Client: Which surface does this nanobody cover? The target is a transposon-transfer assisting family protein from Anaerotruncus rubiinfantis.

Target sequence: MNPFTTEEMALLCLYDTSSRANLLNDLYTVRPYIDDPEMLVLSKSAASKLIHMSKEDFDRIVFKSPLPQESGADGC

Starting nanobody: EVQLVESGGGLVQAGGSLRLSCVASGIIISEHDLAWYRQPPGNERDWVATIHDGVPYYADSVKGRFTVSRDNAKNTLYLQMNSLEPEDTATYYCWDFDEKIWGQGTLVTVSS

The predicted pose of the binder on its target:
Amino acid sequence: MNPFTTEEMALLCLYDTSSRANLLNDLYTVRPYIDDPEMLVLSKSAASKLIHMSKEDFDRIVFKSPLPQESGADGC
Amino acid sequence: EVQLVESGGGLVQAGGSLRLSCVASGIIISEHDLAWYRQPPGNERDWVATIHDGVPYYADSVKGRFTVSRDNAKNTLYLQMNSLEPEDTATYYCWDFDEKIWGQGTLVTVSS
């Protein structure tokens, strides 16, 4: 099933979720610039889950923003 | 107190190889998540490779050509760069995710 919390899913949906590699690339590219400690904890947690999961498990995840929205950066 | 010092950069011909070193002090490298980033001239700093719990992972642009590794006895993170292309020209930085500190960078120039 989905190993990510609601907050982690919201974070991941800001990025390219088309593959594990692309998502990790986006997460690691932005991580040094995250100033918010709570966002940094979410980013570290999500990246750790991604780096430890198989490609098959990743491909089974449905990335869906938990927030309804008409505008904004919805990468899902 | 915590310091990362990169070295090994220089000028190399396309198709060539170079090995970068990042010597750490003030930390035990095996206990930290570390990464290499690079900043091409006039561009943003991009992720290159990470070693996390001993597992290496790479950006797609370098996969198969670059290898990240570490030597715990020397407290050093390495980046072996093979089959270099002009697009690999950048200043390469070592980053510690736990300490949130950059090294000073080492310039790699790949000429055609």

Consultant: The modelled site is a mostly helical surface with a short stretch of loop, though the starting design has no reliable placement on it. Every structure and outcome here is computed, not measured. Numbering runs sequentially along each chain, without an antibody scheme.

Client: Would the nanobody's Y57→S variant, in CDR2, bind better or worse than the start?

Consultant: About the same, by prediction. The serine grazes target Y28 and I51, but there are no dependable tyrosine contacts to compare. The start remains the running best.

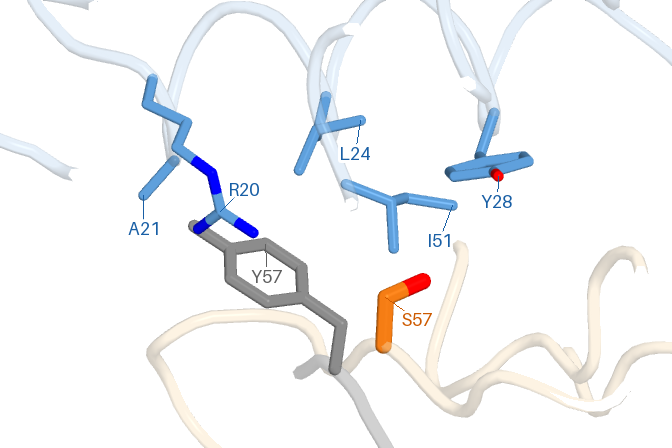
Y57→S, with the old side chain gray, the new one orange, and target residues including Y28 and I51 blue. Here and below, any dashes link polar atoms that lie close in one sampled model; the text goes by what most predictions agree on, which may be fewer bonds.

Client: Does binding rise after K100→R, in CDR3?

Consultant: Yes, predicted binding rises, and this becomes the running best. Where the lysine had no settled position, arginine hydrogen-bonds to the backbone of target P32 and I34. Its guanidinium group offers several donors in one plane, which probably suits carbonyls exposed where a helix ends.

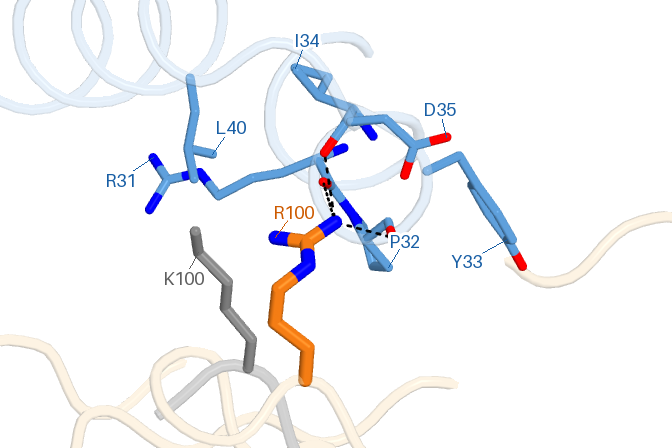
K100→R beside target P32, Y33 and I34.

Client: Does T50→M, in CDR2, gain or lose affinity?

Consultant: It loses predicted affinity. Threonine rests against target Y28, whereas the methionine variant cannot be placed reliably. The longer side chain may not fit beside that ring, and T50 stays.

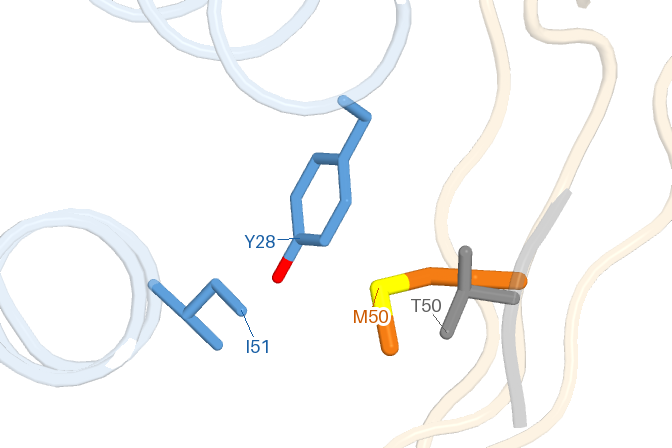
T50→M near target Y28 and I51.

Client: How does R100→Y affect the bound state?

Consultant: The modelled bound state is destabilised. Arginine's hydrogen bonds to target P32 and I34 give way to an uncertain pose, perhaps because one hydroxyl is a poor replacement for a guanidinium group.

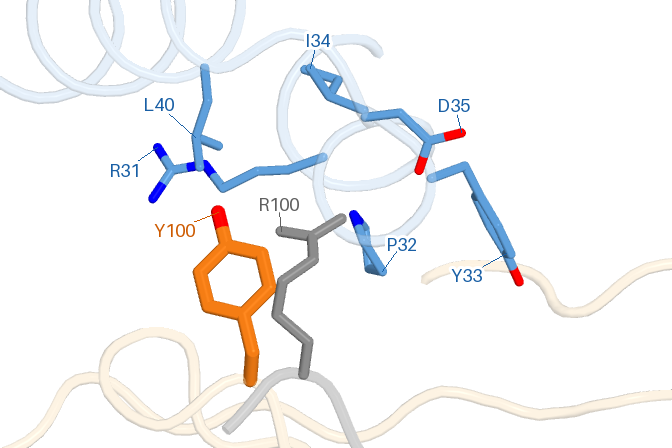
R100→Y beside target R31, P32 and I34.

Client: Would R100→G bind better or worse than the running best?

Consultant: Worse, the prediction says, and no clear pose emerges. Glycine has no side chain to reach the target backbone as arginine does, and it may also loosen CDR3.

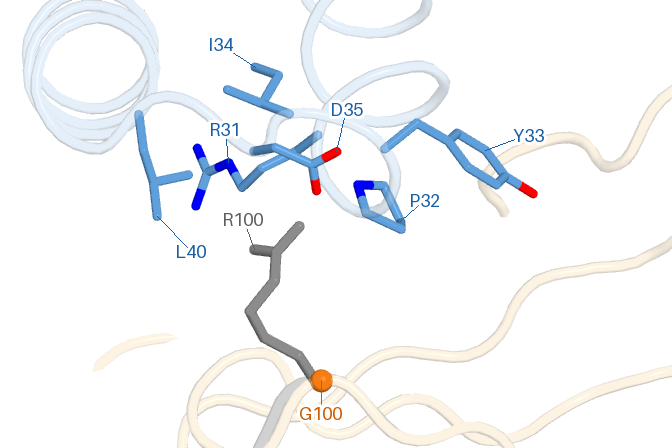
R100→G laid onto the earlier design's pose, near target P32 and I34.

Client: Does binding rise with A59→S, in CDR2?

Consultant: No, it is expected to stay flat. Both alanine and serine only brush target N25, so the added hydroxyl seems to find nothing useful. The running best keeps A59.

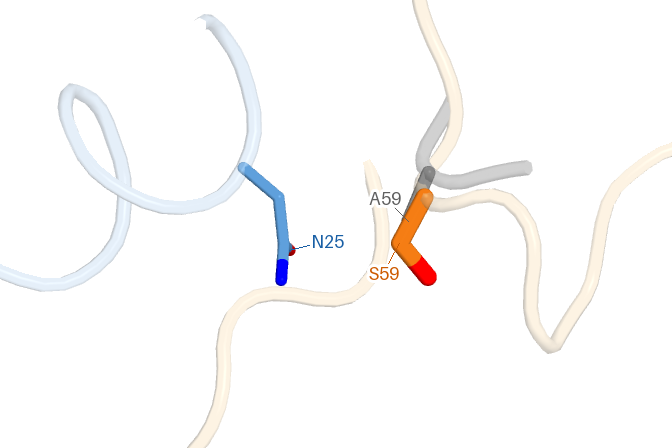
A59→S next to target N25.

Client: Is affinity gained or lost with T50→R?

Consultant: Predicted affinity drops sharply. Threonine's contact with target Y28 gives way to no trustworthy arrangement. Arginine's bulk may crowd the site, and its charge could repel nearby target R31.

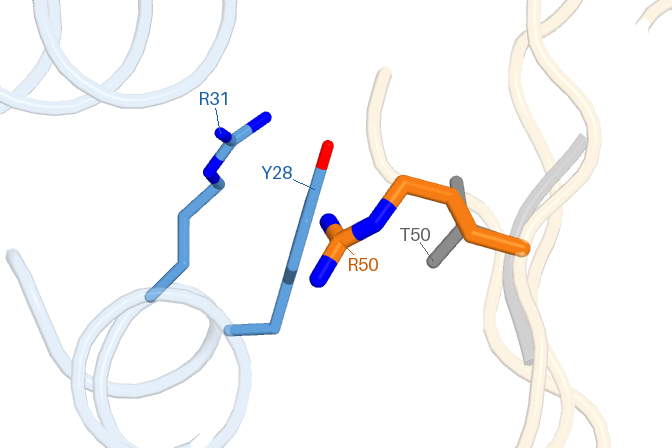
T50→R overlaid on the earlier design's pose, with target Y28 and R31.

Client: What does R100→F do to the bound state?

Consultant: It destabilises the computed complex, leaving the binder's placement in doubt. Phenylalanine's ring has no donors, so it cannot reproduce arginine's bonds to the backbone of target P32 and I34.

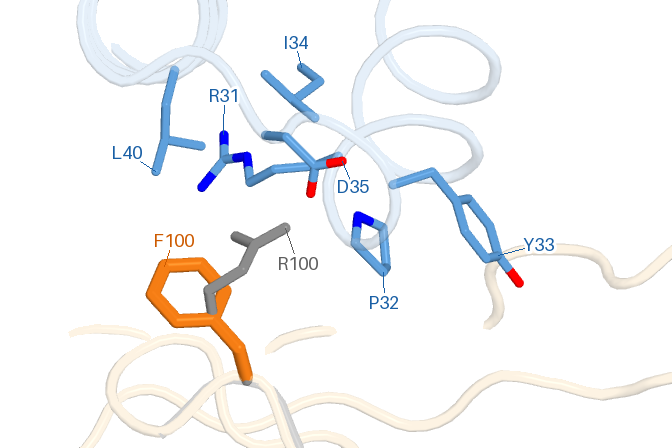
R100→F laid onto the earlier design's pose, near target P32, I34 and L40.

Client: Would R100→W bind better or worse?

Consultant: Far worse, as modelled. Arginine's backbone bonds are replaced by no convincing pose. Tryptophan does have a donor, but on a bulky, rigid ring that may be hard to accommodate. The running best still carries only K100→R.

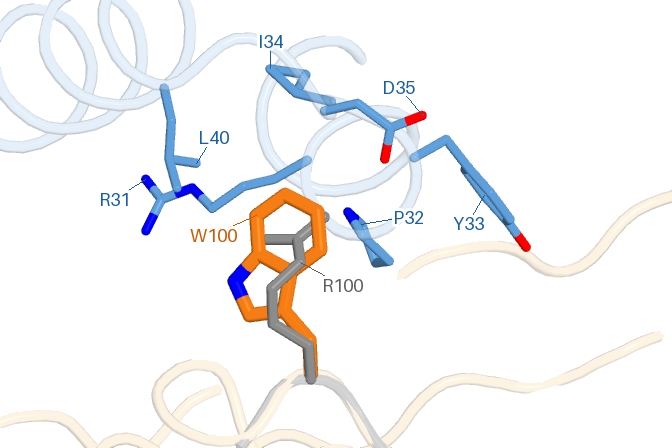
R100→W overlaid on the earlier design's pose, near target P32, Y33 and I34.

Client: Does binding rise after F97→S, in CDR3?

Consultant: No, predicted binding holds level, so F97 stays. Phenylalanine lies against target Y28 and R31, while serine merely skims target R31 and K44. Binder D98 gains a salt bridge to that lysine, which may offset the lost packing.

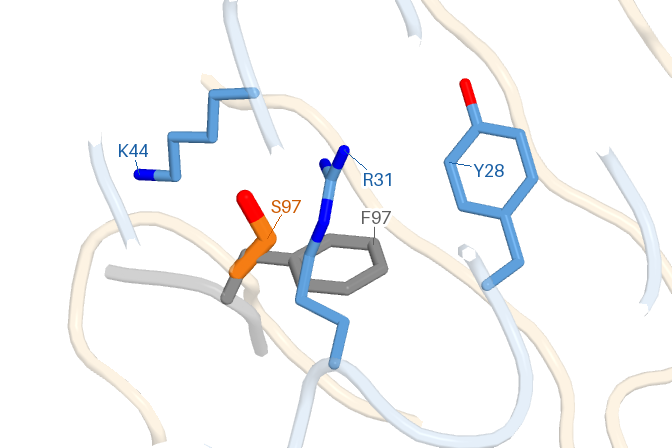
F97→S among target Y28, R31 and K44.

Client: Does T50→E gain or lose affinity?

Consultant: It is predicted to lose affinity, and the pose with threonine against target Y28 yields to an unresolved one. Since neutral, positive and negative long side chains all fare worse here, size seems the likeliest shared problem.

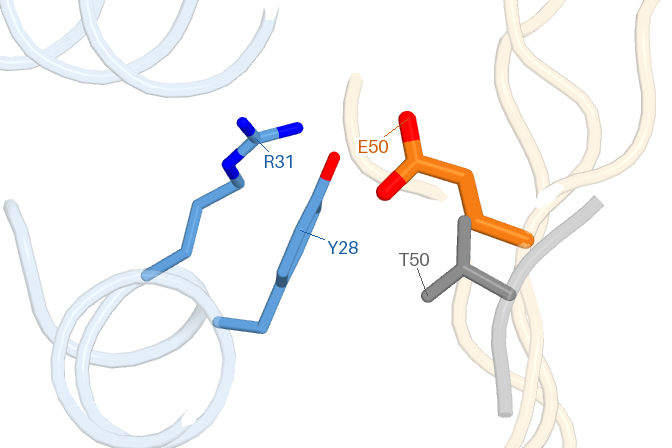
T50→E near target Y28 and R31.

Client: How would you characterise the impact of Y57→V?

Consultant: The modelled bound state is greatly stabilised, and V57 joins R100 in the running best. Tyrosine and valine both sit against target I51, so the contacts alone don't explain the gain. A compact hydrophobic group may fit there more comfortably. Serine's earlier lack of effect hints that smallness is not enough, although that variant lacked R100.

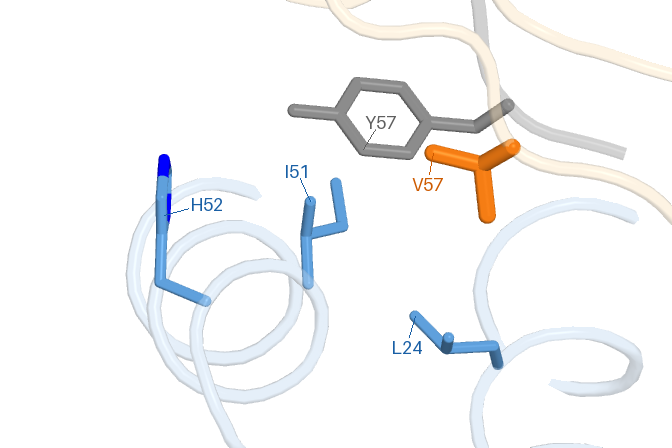
Y57→V beside target L24, I51 and H52.

Client: With V57 present, would R100→Y bind better or worse than the running best?

Consultant: Worse, according to the prediction. Arginine bonds to the backbone of target P32 and I34 and here also leans on target L40. Tyrosine bonds to the backbone of target R31 and I34 and packs against P32 and L40. Those contacts don't obviously account for the loss, though a charged donor may suit the carbonyls better. R100 stays.

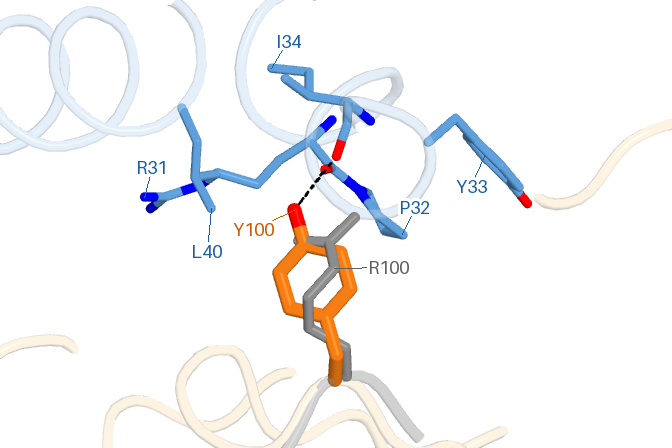
R100→Y with target R31, P32, I34 and L40.

Client: Does binding rise after D33→E, in CDR1?

Consultant: Yes, computed binding rises, and the substitution is carried forward. Aspartate only just reaches target K44, whereas glutamate hydrogen-bonds to target Y28 and forms a salt bridge with target R31. The extra methylene probably brings the same charge within range of better partners. Elsewhere, binder W47 gains a backbone hydrogen bond to target T29, while binder R100 loses its packing against target L40.

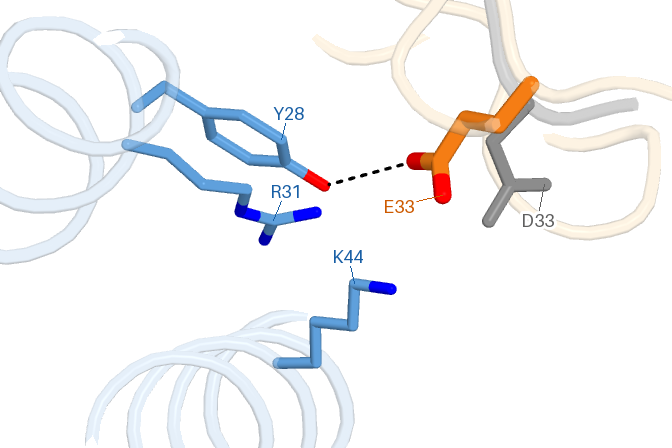
D33→E among target Y28, R31 and K44.

Client: Does F97→Q gain or lose affinity?

Consultant: Neither; predicted affinity is conserved, and F97 is retained. Packing shifts from target Y28 and R31 to R31 and K44. Together with the serine variant, this suggests that the position does not need an aromatic ring.

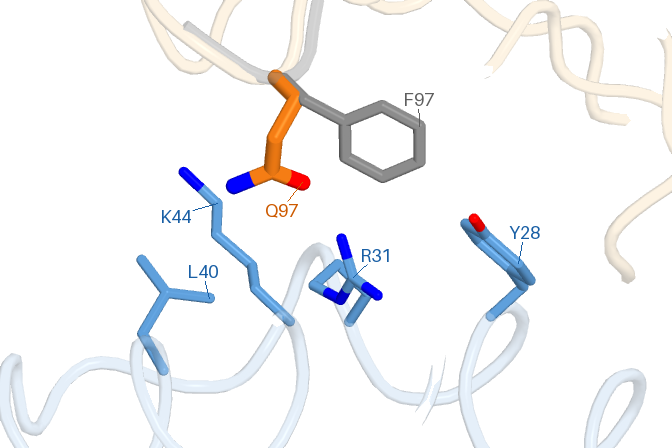
F97→Q near target Y28, R31, L40 and K44.

Client: What is the impact of T50→V on the bound state?

Consultant: It is essentially unaltered in the model, so T50 remains. Valine meets target Y28 as threonine does, and binder F97 picks up a contact with target P32. Threonine and valine share a small, branched shape, which appears to matter more than the hydroxyl.

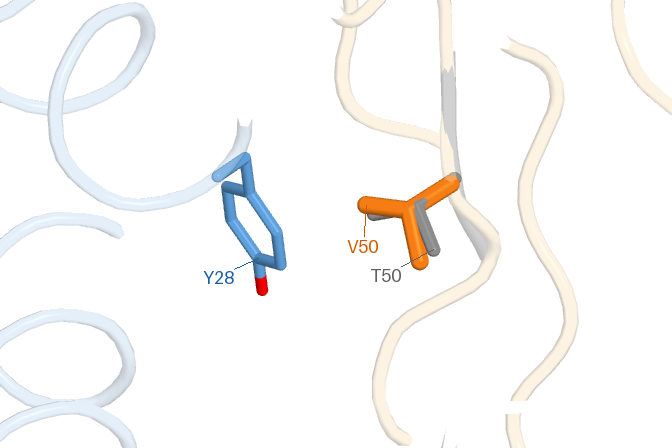
T50→V against target Y28.

Client: Which design is best overall?

Consultant: The one carrying D33→E + Y57→V + K100→R, which has a confidently modelled interface and is predicted to bind far better than the start.

Its sequence: EVQLVESGGGLVQAGGSLRLSCVASGIIISEHELAWYRQPPGNERDWVATIHDGVPVYADSVKGRFTVSRDNAKNTLYLQMNSLEPEDTATYYCWDFDERIWGQGTLVTVSS

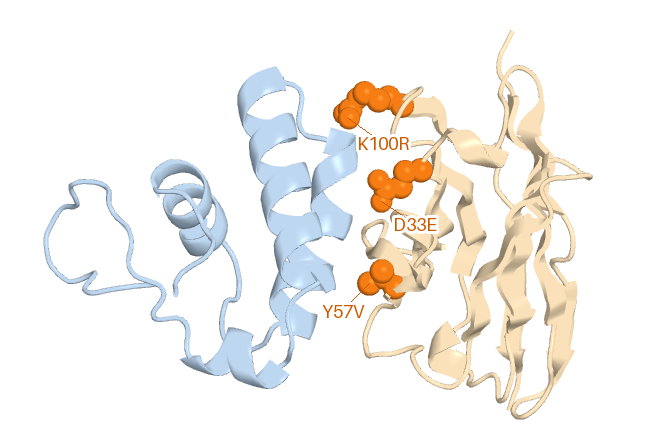
The whole final complex, with the target pale blue, the binder pale orange, and the side chains from D33→E + Y57→V + K100→R as orange spheres.

Client: What does this target want from a binder?

Consultant: The predictions favor a binder that surrounds target Y28 and P32. Framework Y37 packs against both and hydrogen-bonds to the Y28 backbone. Binder W47, T50 and F97 also cover Y28, while binder W95 and W102 cover P32. In CDR2, H52 hydrogen-bonds to target S48 and rests against target I51.

Around that core, they favor arginine at binder position 100 for the backbone of target P32 and I34, glutamate at 33 to reach target Y28 and R31, and a compact hydrophobic valine at 57 against target I51. Position 50 suits a small branched residue, threonine or valine, while 59 and 97 tolerate the substitutions tried. They disfavor long side chains at 50, whatever the charge, and glycine or aromatic rings at 100.